Q: The target is a hemerythrin-like domain-containing protein from Geovibrionaceae.

Target sequence: MHFPLKSNRYNVIIYITYFCGGTMAVFSEEFSNGIPFMDNSAKRFITELNKLSDAMKNGEGRQYVIFALDFLKDFCETQLAFENKVMLQYYFYDNPNHIKMHEEFRESVIDIIKRYDEFGADHGMPLNVQRMMSSWLARHIGKQDKVLGDYIRVKLTKKEKA

Starting nanobody, numbered sequentially along its chain: EVQLLESGGGLVQPGGSLRLSCAASGFIFSYSGMSWVRQAPGKGPEWVSGISPLLGKTKYARSVEGRFTISRDNSKNTLYLQMNSLRAEDTAVYYCAKARGAERVGSLEYIDHRGQGTLVTVSS

The predicted pose of the binder on its target:
Amino acid sequence: MHFPLKSNRYNVIIYITYFCGGTMAVFSEEFSNGIPFMDNSAKRFITELNKLSDAMKNGEGRQYVIFALDFLKDFCETQLAFENKVMLQYYFYDNPNHIKMHEEFRESVIDIIKRYDEFGADHGMPLNVQRMMSSWLARHIGKQDKVLGDYIRVKLTKKEKA
Amino acid sequence: EVQLLESGGGLVQPGGSLRLSCAASGFIFSYSGMSWVRQAPGKGPEWVSGISPLLGKTKYARSVEGRFTISRDNSKNTLYLQMNSLRAEDTAVYYCAKARGAERVGSLEYIDHRGQGTLVTVSS
Repeated sequence: MHFPLKSNRYNVIIYITYFCGGTMAVFSEEFSNGIPFMDNSAKRFITELNKLSDAMKNGEGRQYVIFALDFLKDFCETQLAFENKVMLQYYFYDNPNHIKMHEEFRESVIDIIKRYDEFGADHGMPLNVQRMMSSWLARHIGKQDKVLGDYIRVKLTKKEKA
Repeated sequence: EVQLLESGGGLVQPGGSLRLSCAASGFIFSYSGMSWVRQAPGKGPEWVSGISPLLGKTKYARSVEGRFTISRDNSKNTLYLQMNSLRAEDTAVYYCAKARGAERVGSLEYIDHRGQGTLVTVSS
């Protein structure tokens, strides 16, 4: 998602504030692709991101981050794994790149969880997790998942007519 | 209220085995790092072993590594310590301990609660 570039400094400030915890994320047309299992997952993802952001604003990010990590672990093991199956089942033309993005995200989540298990939550960990979730929401859910959703809708419409 | 109740201690000969259990309540067990701590007569407390909350990664003091095994059953809110190849120097009161908040497992500094303990005596 890009804001109008009337001023590069102004737009950079708004973007950083939006994704660095200054503004709560809201489920909207930007994140919707009209496929229930994907839209419901995006809503849940946004809810968990906002809970972490709220905890951070209240000075409780370190205490809360384990809940966000547990959610992300489950998200990778369930939602992303299911999306990989759907892409393969429907022969999505860009499934190697999309699956690679899922794998890279999963590895990032696991790396943070390993750090938590070894050292506990350091002071920077809540912000790191929030930034990772915000980036995924904007760059993957808001962009790549819309491409996948459009493809799936077309496949489902052709199946109904047949 | 946090409650930790240890059991399974007793008298055993050198080379023997014991399994300690700790029943936990009053907190979300699965999100807490857990440890065993022991205190020999006339000595200060010694961290023995710990287990992390999310991946269940285990850590051991050098003095027990290879002989003791920590484990947890989150469905039963129970922590275990399997002690094999016991030695006289393992004689101590063993305490189940909960890690403080989001702090790491692996030291006495970050423990916020412990139980009443269970006595293990290793004697020929």

A: All the structures and binding outcomes discussed here come from computational prediction, not from measurement.

Q: What does the nanobody mutation L55D do?

A: L55, in CDR2, rests against the target's I113, K114 and D117, and its backbone hydrogen bonds to D117. With aspartate, the design ranks far worse than the starting sequence, which remains the baseline. No reliable binding pose emerges, so the new contacts are unknown. A short, charged side chain is probably a poor substitute for leucine against I113 and the hydrocarbon stem of K114.

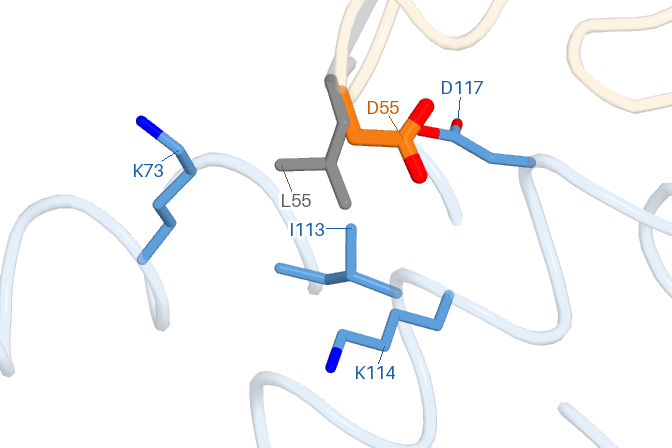
L55D is overlaid on the baseline pose, with the old side chain gray, the new one orange, and target residues K73, I113, K114 and D117 blue. Throughout, dashed lines are the polar contacts of just the one model drawn; a bond that most other predictions lack is treated as absent in the text.

Q: What about L54R, next door?

A: The binder's L54 nestles among the target's I66, L69 and I113. The predicted effect of arginine is strongly negative, and the nanobody's placement becomes uncertain. Those three helix residues form a hydrophobic patch, where burying a long, positively charged side chain is likely to be costly.

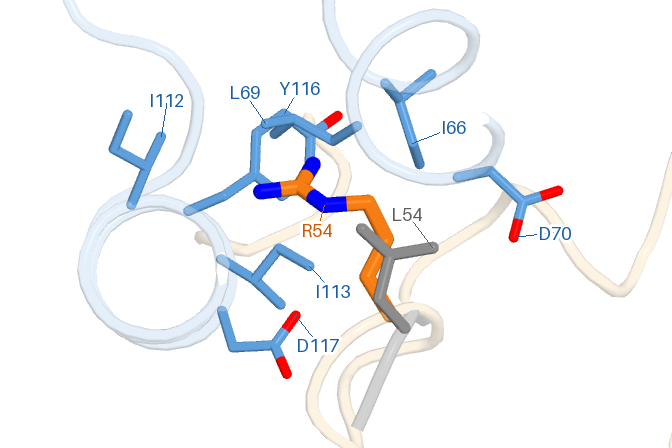
L54R is superimposed on the baseline pose, among target residues including I66, L69, I113 and Y116.

Q: How does L55E compare with the baseline?

A: This step replaces the leucine that lies against target I113, K114 and D117. The variant ranks far worse and has no dependable pose. Glutamate reaches one carbon farther than aspartate, but it presumably brings the same problem of a carboxylate where nonpolar packing is favored.

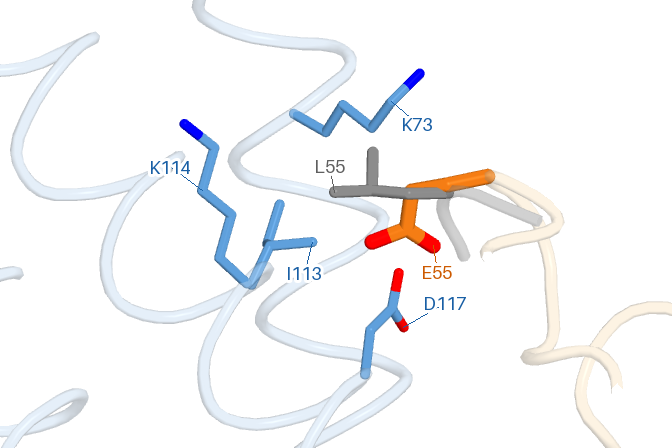
L55E is placed on the baseline pose beside target K73, I113, K114 and D117.

Q: And L55H?

A: Histidine takes over from the same leucine beside target I113, K114 and D117. Here too the predicted effect is large and negative, with the complex too uncertain to read. Histidine is mostly neutral, which suggests that charge is not the whole explanation: a flat, polar ring may not match leucine's shape or greasiness.

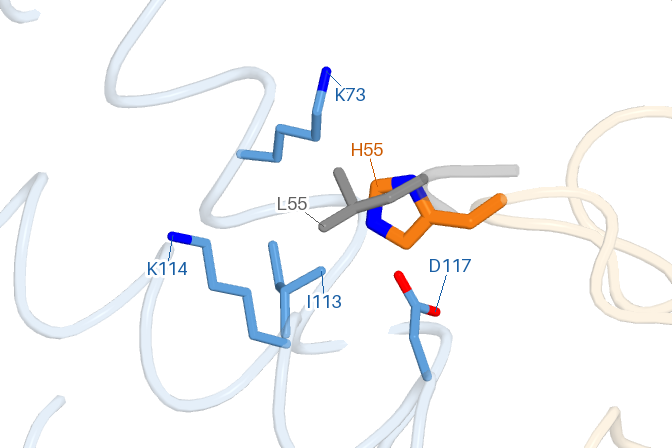
L55H is shown with target K73, I113, K114 and D117.

Q: Over in CDR1, what happens with Y31L?

A: The binder's Y31 lies across target I66, F67 and D70 and hydrogen bonds to D70. Leucine ranks better, so Y31L joins the baseline. L31 still touches F67 and D70, without the hydrogen bond or the I66 contact.

Elsewhere, target Y116 gains packing from binder L54 and a hydrogen bond from the backbone of binder A102, while the salt bridge from binder K57 to target E118 disappears. The smaller side chain may let the other loops settle more snugly, outweighing the lost polar contacts.

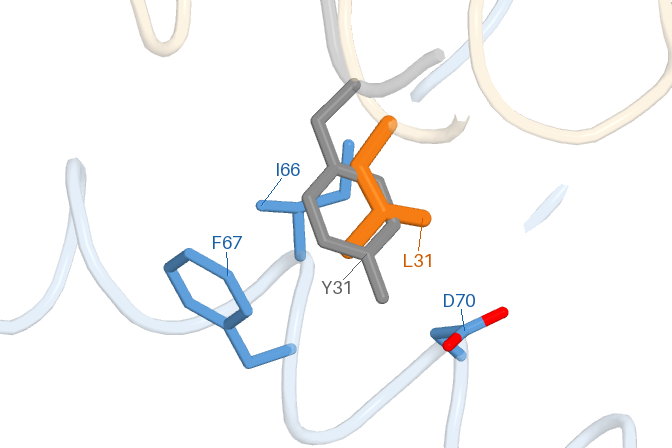
Y31L appears beside target I66, F67 and D70.

Q: From that baseline, what does L55G give?

A: Glycine removes the side chain that meets target I113, K114 and D117. This design ranks far worse, and no trustworthy pose is found. Since glycine adds neither bulk nor charge, losing leucine's packing may be damaging enough by itself, though a more flexible loop could contribute.

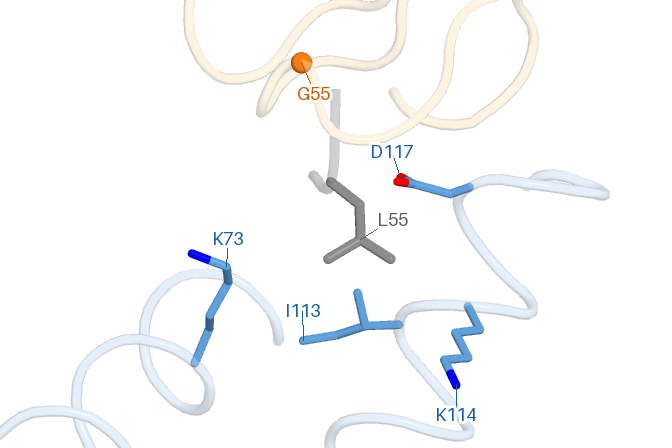
L55G is overlaid on the baseline pose near target K73, I113, K114 and D117.

Q: What about R104F, in CDR3?

A: The binder's R104 leans on target F119. Phenylalanine has a strongly negative predicted effect, leaving the binding arrangement unresolved. Two aromatic rings can pack well, but arginine's flexible reach and its ability to lay a positive charge against a ring may suit this spot better.

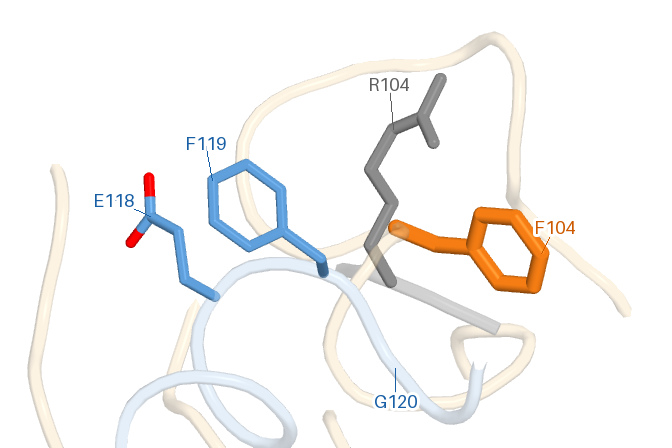
R104F is shown with target E118, F119 and G120.

Q: And its neighbor, with E103R?

A: Binder E103 forms a salt bridge with target R62. With the charge reversed, the design ranks worse, so glutamate stays. R103 puts a positive charge near R62, and binder A102 loses both its packing against R62 and its backbone hydrogen bond to target Y116. Repulsion plausibly nudges this stretch of CDR3 out of place.

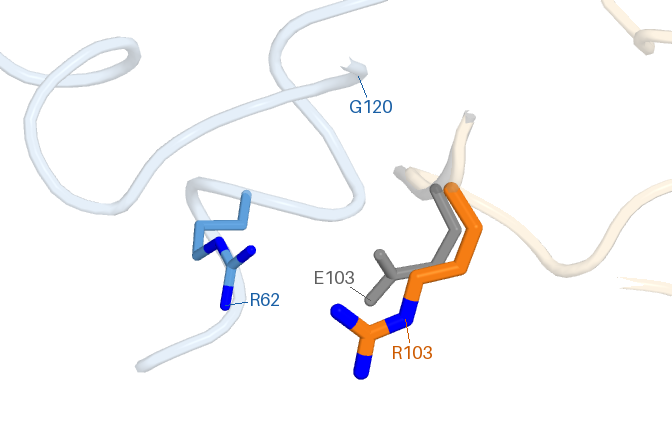
E103R appears with target R62 and G120.

Q: How does L55K fare?

A: Lysine replaces the leucine contacting target I113, K114 and D117. It ranks far worse, with no credible pose to inspect. Although lysine could in principle pair with D117, it would also bring charge close to I113 and K114. Taken with the other substitutions here, this points to a need for leucine's nonpolar bulk.

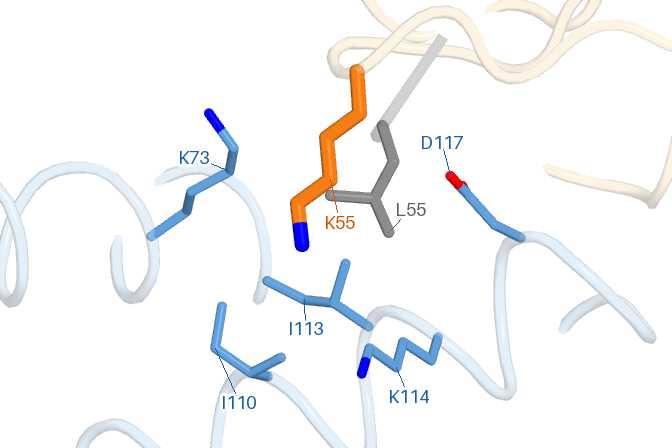
L55K is superimposed on the baseline pose with target K73, I110, I113, K114 and D117.

Q: What is the effect of L31R?

A: In the baseline, binder L31 sits against target F67 and D70. The predicted effect is strongly negative, and the nanobody cannot be placed reliably. Arginine might seem a natural partner for D70, but its length and charge probably fit poorly beside the hydrophobic F67 and I66.

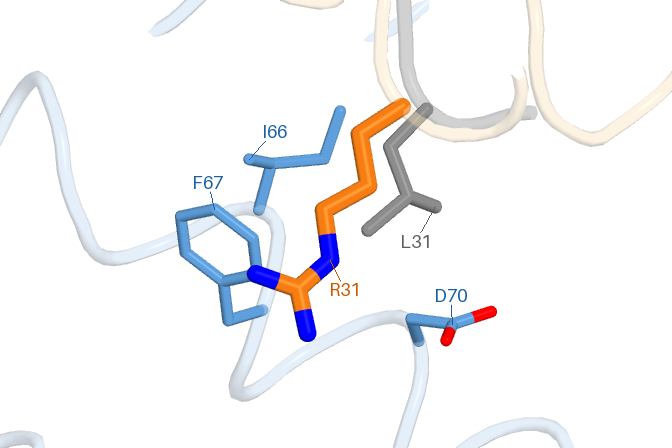
L31R is laid over the baseline pose beside target I66, F67 and D70.

Q: Back in CDR2, what does S52Q do?

A: The binder's S52 touches target D117 and hydrogen bonds to it. Glutamine ranks far worse and yields no clear pose. It can donate hydrogen bonds too, so size is the likelier difficulty: serine works at close range, where a longer side chain could push the loop off the helix.

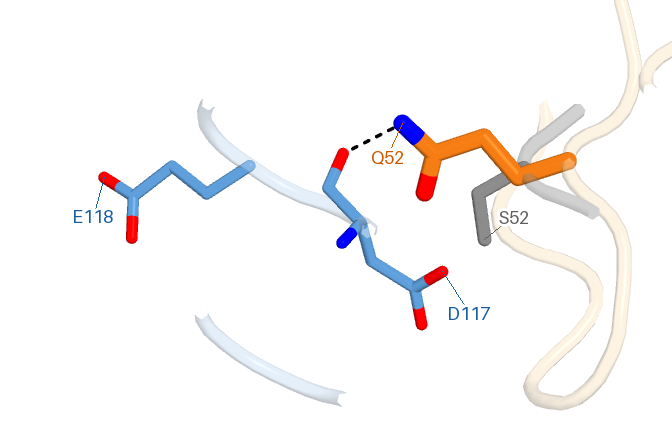
S52Q is shown with target D117 and E118.

Q: And G56D, in the same loop?

A: Binder G56 only grazes target D117. The predicted effect is about neutral, and the baseline keeps glycine. D56 makes similarly marginal contact with D117, which may explain why an acidic side chain is tolerated here, just one residue away from the sensitive L55.

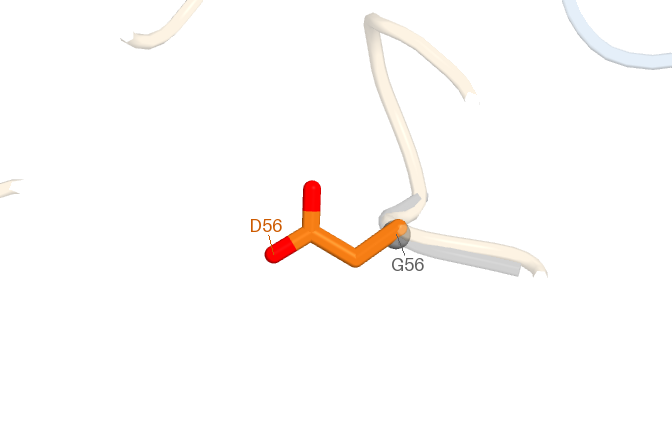
G56D is shown with no target residue near enough to draw.

Q: What happens with L31W?

A: This step puts tryptophan in place of the leucine touching target F67 and D70. The design ranks far worse, and its pose is too uncertain to assign contacts. Tryptophan offers plenty of nonpolar surface, but its rigid double ring is probably too large, consistent with leucine ranking better than tyrosine.

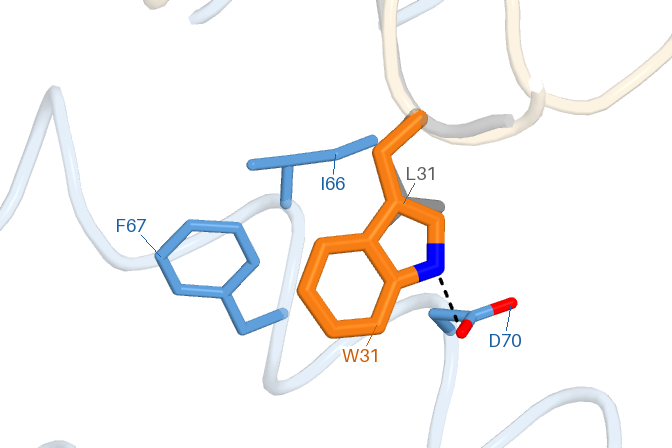
L31W appears with target I66, F67 and D70.

Q: How about L31M?

A: Methionine replaces that same leucine against target F67 and D70. The predicted effect is negative, so L31 is retained. M31 keeps both contacts and also reaches target I66, but the backbone hydrogen bond from binder A102 to target Y116 is lost. That bond is also absent with tyrosine at 31, suggesting that compact leucine lets CDR3 seat better. Touching more of the target locally need not improve the whole interface.

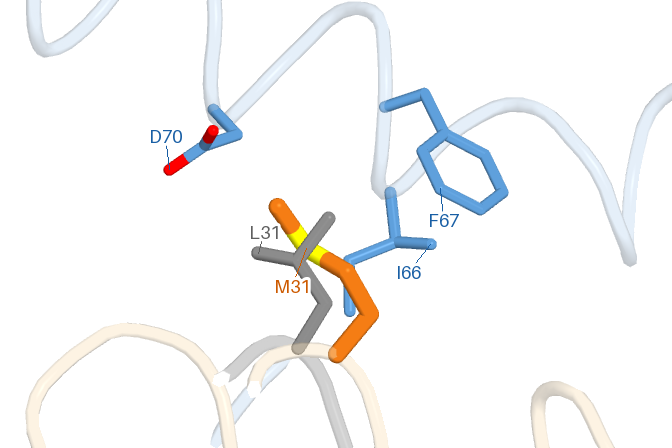
L31M is shown beside target I66, F67 and D70.

Q: What does A99V do in CDR3?

A: Binder A99 has no consistent contact with the target. Valine ranks better and is carried forward alongside Y31L. V99 makes no lasting contact either, but binder L31 now reaches target I66, and the backbone of binder A102 gains a hydrogen bond to target R62. The benefit looks indirect, perhaps because the larger, branched side chain supports the loops from within the nanobody.

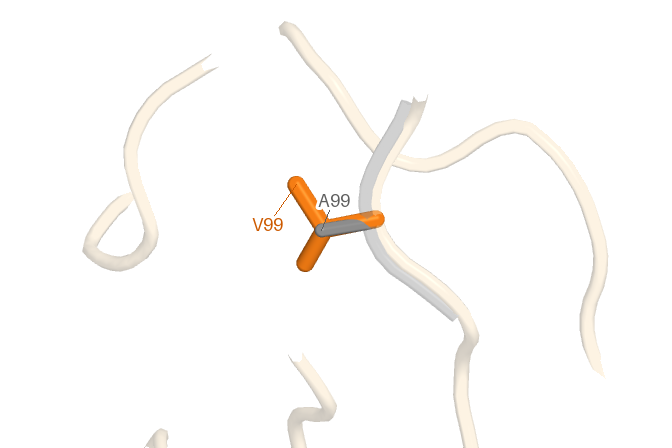
A99V is shown with no target residue within drawing distance.

Q: And G101P, farther along that loop?

A: The binder's G101 just brushes target Q63 and Y116. Proline has a positive predicted effect and enters the baseline. P101 retains only light contact with Y116, while the hydrogen bond from binder K59 to the backbone of target E118, seen in the starting design, reappears. These contacts explain little. Proline restricts the backbone far more than glycine does, so it may hold CDR3 in a shape that suits the target.

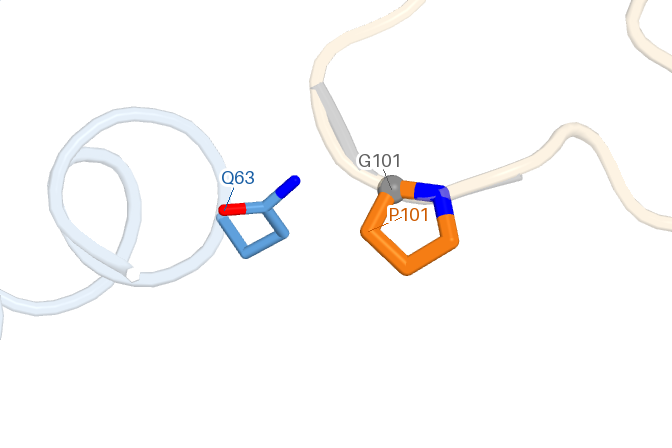
G101P appears with target Q63.

Q: What about I28Q, in CDR1?

A: Binder I28 rests on target F67. The variant ranks about the same as the baseline, and isoleucine stays. Q28 also lies against F67, while the hydrogen bond from binder K59 to target E118 drops out. Position 28 thus seems able to take a polar side chain, and the K59 bond is probably not decisive.

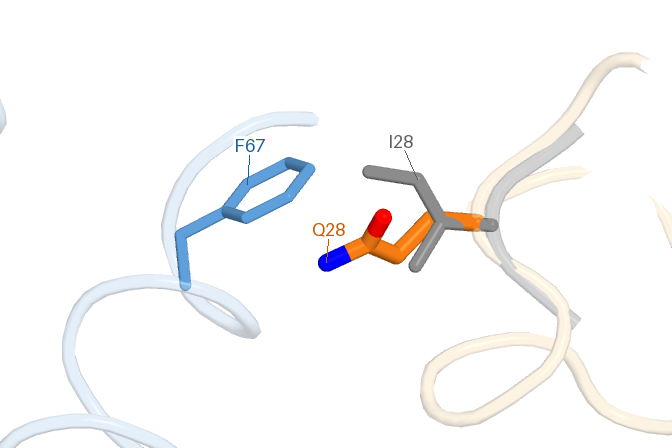
I28Q is shown beside target F67.

Q: Which design ranks best overall?

A: The one carrying Y31L, A99V and G101P. It ranks far better than the start, and its interface is predicted with confidence.

Its sequence is: EVQLLESGGGLVQPGGSLRLSCAASGFIFSLSGMSWVRQAPGKGPEWVSGISPLLGKTKYARSVEGRFTISRDNSKNTLYLQMNSLRAEDTAVYYCAKVRPAERVGSLEYIDHRGQGTLVTVSS

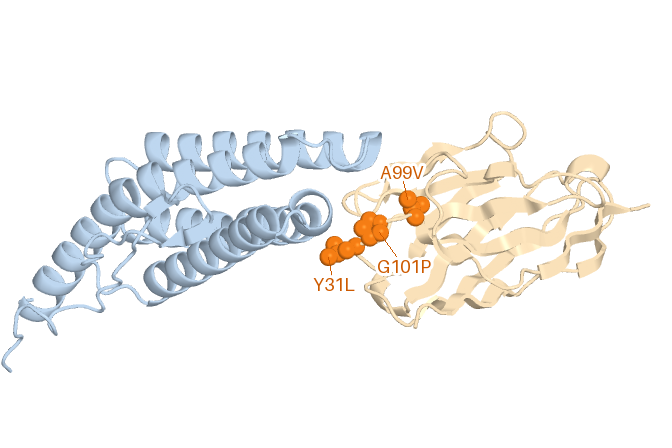
The whole final complex shows the target in pale blue and the binder in pale orange, with side chains that differ from the start as orange spheres.

Q: So what does this target want from a binder?

A: The predictions favor nonpolar side chains of the proper size against its helices. In CDR2, L54 covers the target's I66, L69, I113 and Y116, and L55 covers I113 and K114. A small hydrogen bond donor, S52, joins the backbones of both leucines in holding target D117. In CDR1, leucine is the preferred residue of those tried at 31, facing target I66, F67 and D70.

In CDR3, the predictions favor an acidic residue at 103 opposite target R62, and arginine at 104 against target F119. The backbone of A102 hydrogen bonds to the target's R62, Y116 and A121, with valine at 99 and proline at 101 probably helping to shape the loop.

On the same predictions, the things to avoid in the binder are charged or polar residues or glycine at 55, arginine at 31, 54 or 103, large rings at 31, glutamine at 52 and phenylalanine at 104. Positions 28 and 56 look more forgiving, though each is judged on a single substitution.